The target is a YbaK/aminoacyl-tRNA synthetase-associated domain-containing protein from Chloroflexota.

Target sequence: MNTQPPASLALSQQNIPHQVFVHEGPIHSIEQAAAERNQDVSQVIRSILFRLNEGEYAMVLIAGKKQISWRTLRQHFGMSRLTTASPEEVLEITGYPIGSVSPFGLKSPLTILADQNVFAQTAVSLGSGVSGTAIMMLTENLKKALGDIEIGNFAQV

Starting minibinder: SLEEFVNKERVKLYNKIDVEKLIKKIEKYINKLKEKDENLYLRLKSALNDLKEYYKEFKEKIETKEDLDDFVDNFKIPIIQPGPGFQ

Predicted structure:
């Protein structure tokens, strides 16, 4: 219990069913991560932090190896430019080191967008806040836990 | 019109050459990292393979400088913010 990942703690406090998966060694690819979790790659959700103009941030959830539609994000925020947040910004804004980022248990409130393909499979895995560890959960519970976040077409087609 | 066709094909050839040259330069850089940090090397190699697959699928959609910049920025995401469970 003292080693419960922060995202798992947050989900438990919301009474959201989930499981914690622990990888035995280093992960070098999303294919490896998915295979070890007994998942398709499309079930592995990446939580990517973006820096908007004026020092504002947003997190985008994207499935598997889907690529970000930068054009869609620029249009969504009404900006000509935005960038991926640096590792230092990720830690400062989310409270999580890179490789462990989760939409759950965040240090402070944060705008979250989810690509529609995040909800295409019946189950998913996500970051936990702890390196080498993932949250495993049903997609219906992911949607419940995320609440009223914006879902859209944020992946390159 | 013939002019429009020629201009479109020239842009495609220019962009294709630039992306392929970029990929080769990235691969050379990544290979030099193998002896310094094997875990980083393996992650970057995986990201490069993803870049190659994406390029192979979407090369006809890289028609402008903005498209190229977006393509490069997508390659950088797994380097800057590796996925869940990575070290």
């Amino acid at each position: 219990m003292n080693t419960q990942p922060p995202a798992s703690l947050a989900l438990s406090q919301q009474n959201i069913p989930h499981q914690v998966f622990v990888h035995e060694g280093p992960i070098h690819s999303i294919e490896q991560a998915a295979a070890e979790r007994n998942q398709d790659v499309s079930q592995v959700i990446r939580s990517i932090l973006f820096r908007l103009n004026e020092g504002e941030y947003a997190m985008v959830l994207i499935a598997g190896k889907k690529q970000i539609s930068w054009r869609t994000l620029r249009q969504h925020f009404g900006m000509s430019r935005l960038t991926t947040a640096s590792p230092e910004e990720v830690l400062e804004i989310t409270g999580y080191p890179i490789g462990s980022v989760s939409p759950f248990g965040l240090k402070s409130p944060l705008t979250i967008l989810a690509d529609q393909n995040v909800f295409a499979q019946t189950a998913v895995s996500l970051g936990s806040g702890v390196s080498g560890t993932a949250i495993m959960m049903l997609t219906e519970n992911l949607k419940k836990a995320l609440g009223d976040i914006e879902i859209g077409n944020f992946a390159q087609v | 019109s013939l002019e429009e066709f020629v201009n479109k094909e020239r842009v495609k050839l220019y962009n294709k050459i630039d992306v392929e040259k970029l990929i080769k330069k990235i691969e050379k850089y990544i290979n030099k990292l193998k002896e310094k940090d094997e875990n980083l090397y393996l992650r970057l190699k995986s990201a490069l393979n993803d870049l190659k697959e994406y390029y192979k699928e979407f090369k006809e959609k890289i028609e402008t400088k903005e498209d190229l910049d977006d393509f490069v920025d997508n390659f950088k995401i797994p380097i800057i913010q590796p996925g869940p469970g990575f070290q």

Every structure and binding outcome here is a computed prediction, and none has been measured.

## Candidate 1: three polar swaps

Binder Arg43 touches target His28, and binder Glu66 forms salt bridges with target Arg71 and Arg74. Binder Gln81, in the C-terminal loop, hydrogen-bonds to the target backbone at Leu49 and Ala85. Is there a binding penalty from Arg43 to Gln, Glu66 to Gln and Gln81 to Asn together?

Prediction: Yes, a large one.

Gln43 still touches target His28, but Gln66 loses the salt bridges, and the shorter Asn81 bonds to the backbone of target Ser47 instead. Either change could be costly.

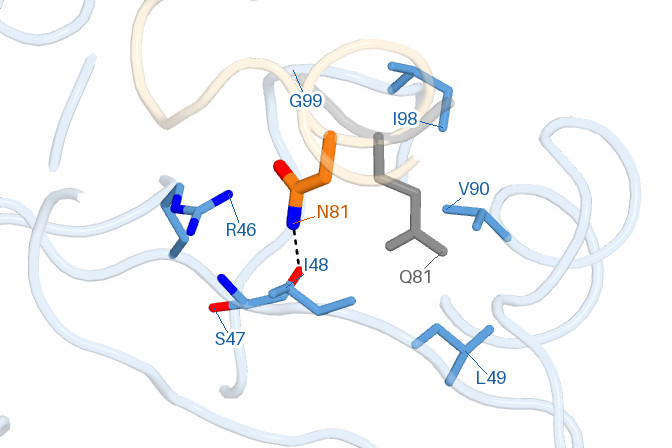
Gln81 to Asn near target Ser47, Ile48 and Leu49, with the old side chain gray, the new one orange and target residues blue. These views use one predicted model apiece and draw its polar contacts as dashes; the discussion ignores those that don't recur across predictions.

## Candidate 2: removing a hydroxyl

Binder Tyr54, in helix 3, rests against target Gln67 and Gln156. Is Tyr54 to Phe a gain, a loss or neutral for binding?

Prediction: A gain.

Phe54 lies against target Lys65 and Gln67. The hydroxyl made no evident hydrogen bond, so a plain ring may settle more easily along those side chains. This becomes the best design so far.

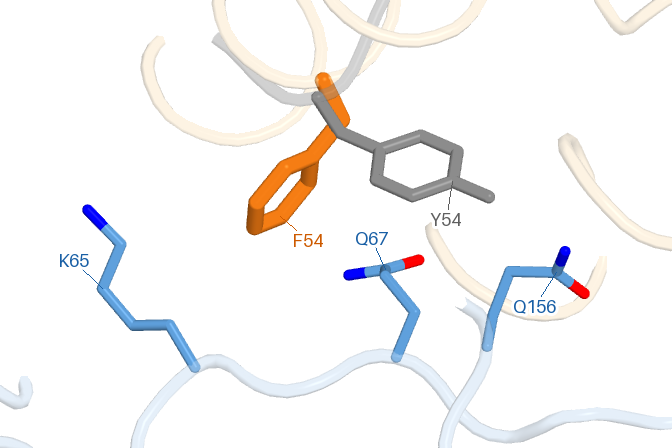
Tyr54 to Phe beside target Lys65, Gln67 and Gln156.

## Candidate 3: moving a branch

Binder Ile80, at the end of helix 4, contacts target Thr84, Ser86 and Pro87. Is Ile80 to Leu likely to gain or lose affinity?

Prediction: Likely neither.

Leu80 keeps target Thr84 and Pro87, suggesting that a similarly sized hydrophobe can do the job. Ile80 stays.

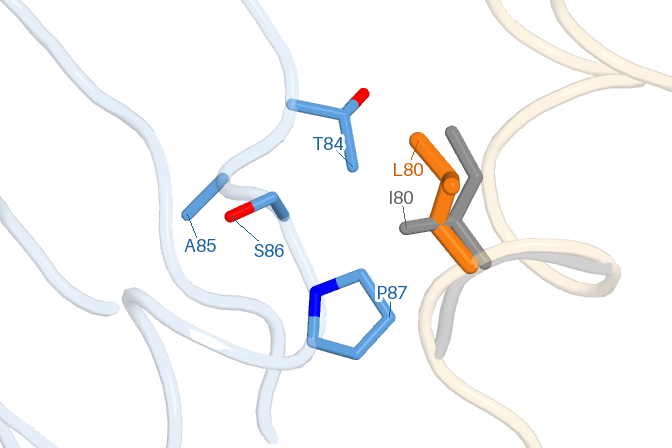
Ile80 to Leu beside target Thr84, Ser86 and Pro87.

## Candidate 4: two helices and the loop

Binder Asn39 hydrogen-bonds to target His28, and binder Glu66 pairs with target Arg71 and Arg74. Binder Pro84 nestles among target Val44, Ile45, Arg46 and Leu126, its backbone bonded to target Arg37. Does combining Asn39 to Tyr, Glu66 to Ala and Pro84 to Arg help, hurt or do neither?

Prediction: It hurts badly.

The binder shifts position. Tyr39 loses the hydrogen bond, Ala66 makes no lasting contact, and Arg84 only grazes the target. A long cation probably suits the proline's niche poorly, though the substitutions cannot be separated.

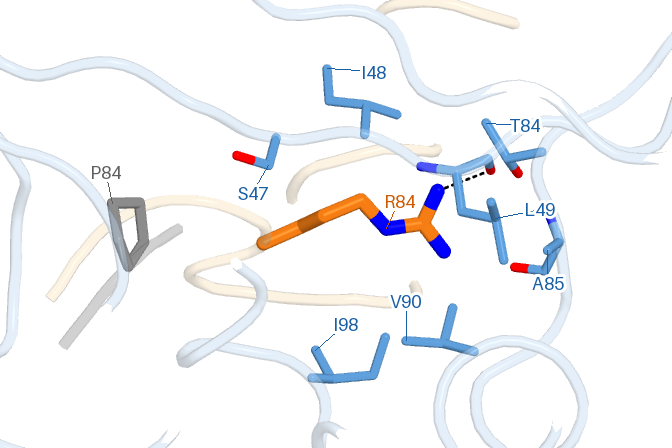
Pro84 to Arg near target Ser47, Ile48 and Leu49, with the old binder overlaid on the new pose.

## Candidate 5: serine at position 80

Binder Ile80 covers target Thr84, Ser86 and Pro87. What does Ile80 to Ser do to binding strength?

Prediction: It decreases.

Ser80 only brushes this patch, and binder Ile77 loses contact with target Phe50 and Trp70. Since leucine was tolerated, nonpolar bulk seems to be what matters.

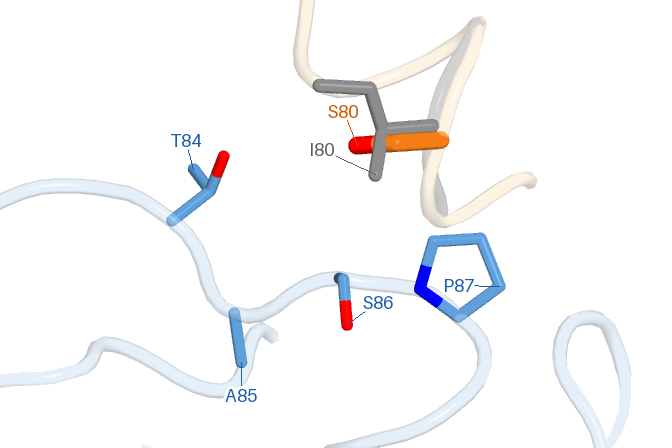
Ile80 to Ser beside target Thr84, Ser86 and Pro87.

## Candidate 6: proline in the loop

Binder Gly83 makes only glancing contact with target Arg46 and Gly99. Does Gly83 to Pro impair binding?

Prediction: No, it improves binding.

Pro83 sits against target Ile30 and Arg46, although binder Gly85 loses its backbone bond to target Gly132. Added contact and a stiffer loop may help, at least in this sequence context. This is now the best design so far.

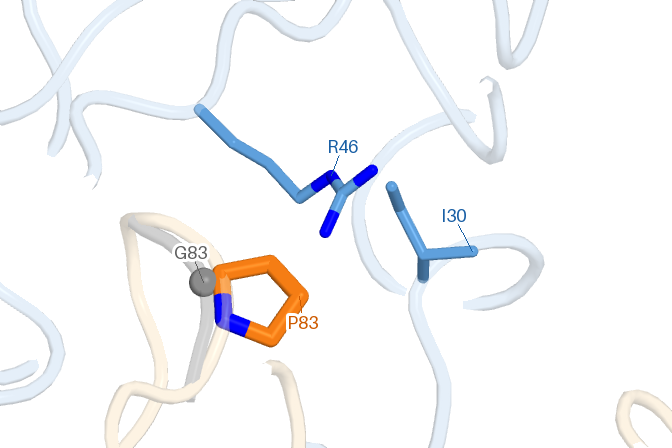
Gly83 to Pro beside target Ile30 and Arg46.

## Candidate 7: helices 3 and 4

Binder Phe54 touches target Lys65 and Gln67, binder Lys61 hydrogen-bonds to the backbone of target Val157, and binder Pro78 has no stable target contact. Any binding penalty from Phe54 to Trp, Lys61 to Gln and Pro78 to Leu?

Prediction: None; it's a bonus.

Trp54 can donate a hydrogen bond through its ring NH, and now bonds to the backbone of target Lys65. Gln61 keeps the Val157 bond and adds one to target Gln156, while Leu78 skims target Arg46. The new bonds may explain the gain, but no single substitution can take credit. All three enter the best design so far.

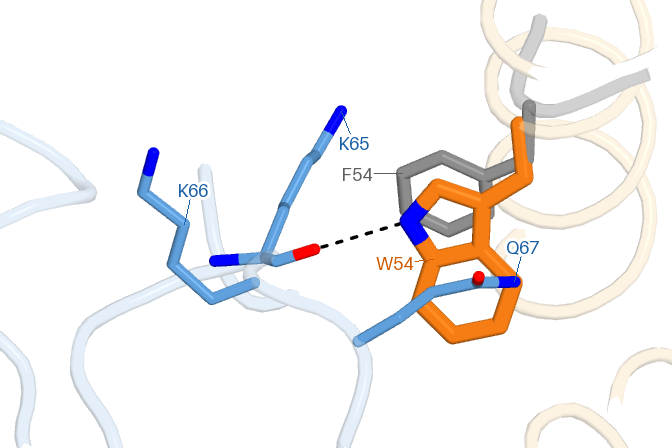
Phe54 to Trp beside target Lys65, Lys66 and Gln67.

## Candidate 8: three amides

Binder Asn39 hydrogen-bonds to target His28. Binder Asn74, in helix 4, touches target Gln67 and bonds to the backbone of target Ile68. Binder Gln87, the last residue, lies against target Ser131 and Gly132. Are Asn39 to Asp, Asn74 to Val and Gln87 to Asn together a gain, a loss or neutral?

Prediction: A loss.

Asp39 keeps its bond, Val74 cannot make one with its side chain, and Asn87 touches the target only lightly. Position 74 is a plausible suspect, but this candidate cannot establish that.

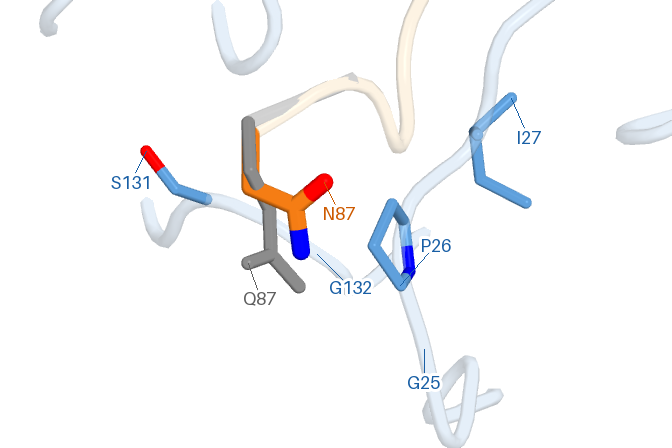
Gln87 to Asn near target Gly25, Ile27, Ser131 and Gly132.

## Candidate 9: helix 2

Binder Leu33 has no persistent contact with the target. Is Leu33 to Ile likely to gain or lose affinity?

Prediction: Affinity probably holds.

Ile33 also stays clear of the target, as might be expected for a conservative swap outside the interface. Leu33 stays.

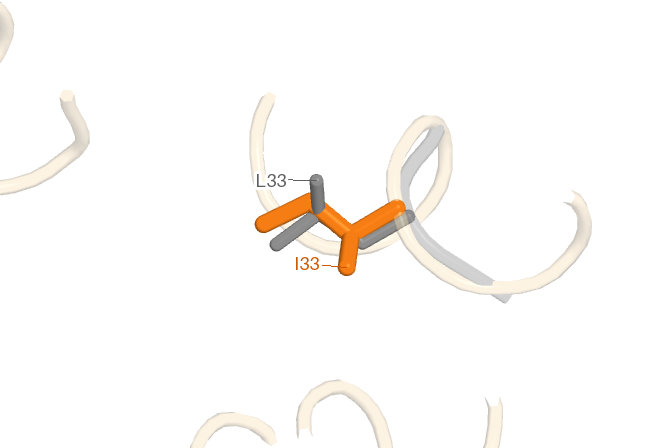
Leu33 to Ile, with no target residue close enough to draw.

## Candidate 10: valine at position 74

Binder Asn74 touches target Gln67 and hydrogen-bonds to the backbone of target Ile68. Does Asn74 to Val alone help, hurt or do neither?

Prediction: It hurts.

Val74 retains only the Gln67 contact, and binder Trp54 loses its bond to target Lys65. The target backbone here apparently needs a polar partner, which could account for candidate 8.

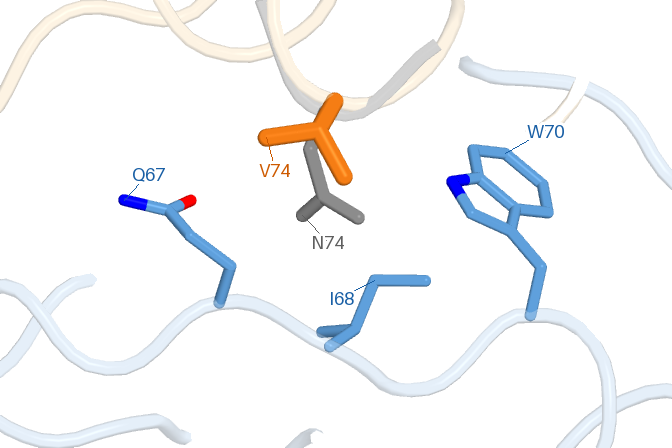
Asn74 to Val beside target Gln67, Ile68 and Trp70.

## Candidate 11: the last residue

Binder Gln87 rests on target Ser131 and Gly132. How does Gln87 to Asn alone affect binding strength?

Prediction: It is essentially unaffected.

Asn87 keeps those contacts and adds hydrogen bonds to the target backbone at Gly25 and Ile27. Bonds at a mobile chain end may be worth little. Gln87 stays.

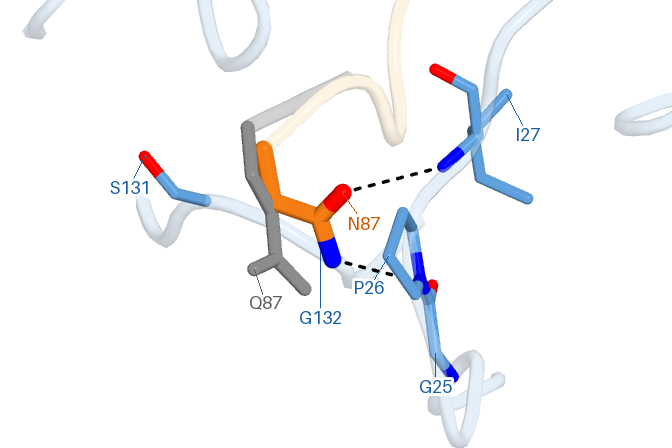
Gln87 to Asn near target Gly25, Ile27, Ser131 and Gly132.

## Candidate 12: glycine at position 83

Binder Pro83 touches target Ile30 and Arg46. Does changing Pro83 back to Gly impair binding?

Prediction: No, binding is left about the same.

Gly83 again only grazes the target. The contacts don't explain why proline's earlier advantage disappears; it may depend on the surrounding sequence. Pro83 stays.

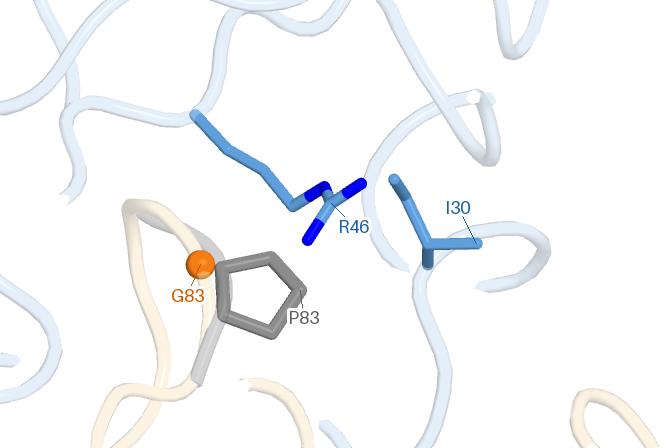
Pro83 to Gly beside target Ile30 and Arg46.

## Candidate 13: amide to acid

Binder Gln81 fits among target Ile48, Leu49, Thr84 and Val90, bonding to the target backbone at Leu49 and Ala85. Any binding penalty from Gln81 to Glu?

Prediction: Yes, a penalty.

Glu81 loses those bonds and moves toward target Ile98 and Val101. A carboxylate cannot donate hydrogen bonds and is costly to bury. Asparagine lost the same bonds in candidate 1, so this site probably needs both glutamine's amide and its reach.

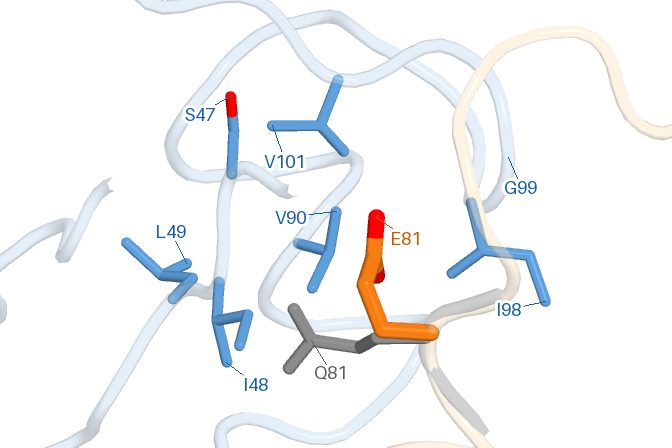
Gln81 to Glu near target Ile48, Leu49, Ile98 and Val101.

## Candidate 14: acid to aromatic

Binder Asp73, in helix 4, lies against target Trp70. Is Asp73 to Trp a gain, a loss or neutral for binding?

Prediction: A loss.

Trp73 still touches target Trp70, so the contacts offer no clear explanation. Removing a negative charge near the target's arginines may contribute.

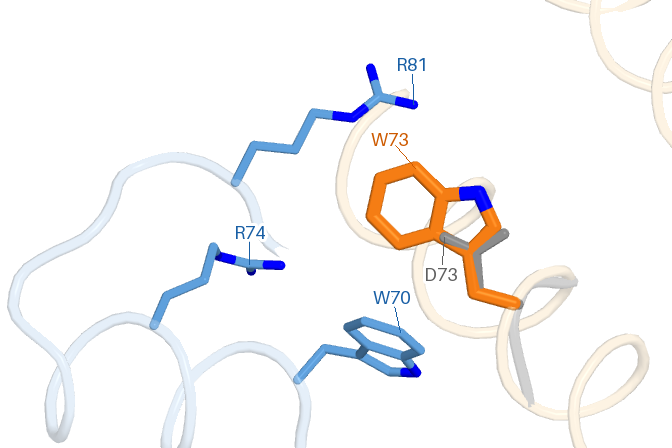
Asp73 to Trp near target Trp70, Arg74 and Arg81.

## Candidate 15: three smaller side chains

Binder Asn39 and Leu42 both engage target His28, and binder Pro82 touches target Ile98. Is combining Asn39 to Ala, Leu42 to Val and Pro82 to Ala likely to gain or lose affinity?

Prediction: Likely to lose affinity.

Val42 still reaches target His28, but Ala39 loses its hydrogen bond and Ala82 gives up the Ile98 contact. These losses and a looser loop could each contribute.

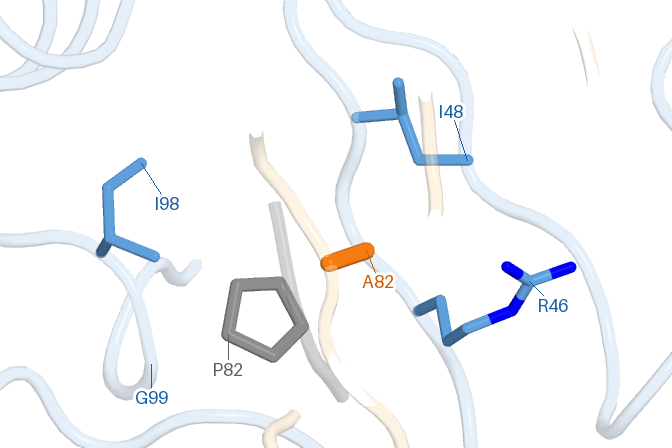
Pro82 to Ala near target Arg46, Ile48 and Ile98.

## What this target wants

The best design overall is candidate 7, predicted to bind far better than the start, with a confidently modelled interface. It carries Tyr54 to Trp, Lys61 to Gln, Pro78 to Leu and Gly83 to Pro.

Final sequence: SLEEFVNKERVKLYNKIDVEKLIKKIEKYINKLKEKDENLYLRLKSALNDLKEWYKEFKEQIETKEDLDDFVDNFKILIIQPPPGFQ

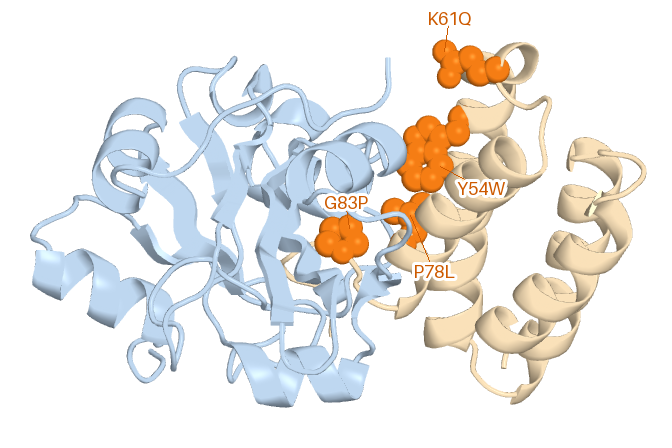
The final complex, with the target pale blue, the binder pale orange and side chains that differ from the start as orange spheres.

The predictions favor neutral amides that hydrogen-bond to the target's backbone: binder Gln81 at target Leu49 and Ala85, and binder Asn74 at target Ile68. They also favor a sizeable hydrophobe at binder position 80 and an aromatic at 54, with Phe preferred to Tyr. Trp54 and Gln61 improved the prediction as part of a group.

Binder Ile77 and Phe86 make broad modelled contacts but were never varied. Binder Asn39, Glu66, Pro82 and Pro84 look worth keeping, though they changed only in combinations. Binder positions 33 and 87 tolerate conservative swaps, and proline's benefit at 83 is uncertain.

The predictions argue against Glu at binder position 81, Val at 74, Ser at 80 and Trp at 73, and more tentatively against shortening Gln81 or removing the charge that faces target Arg71 and Arg74.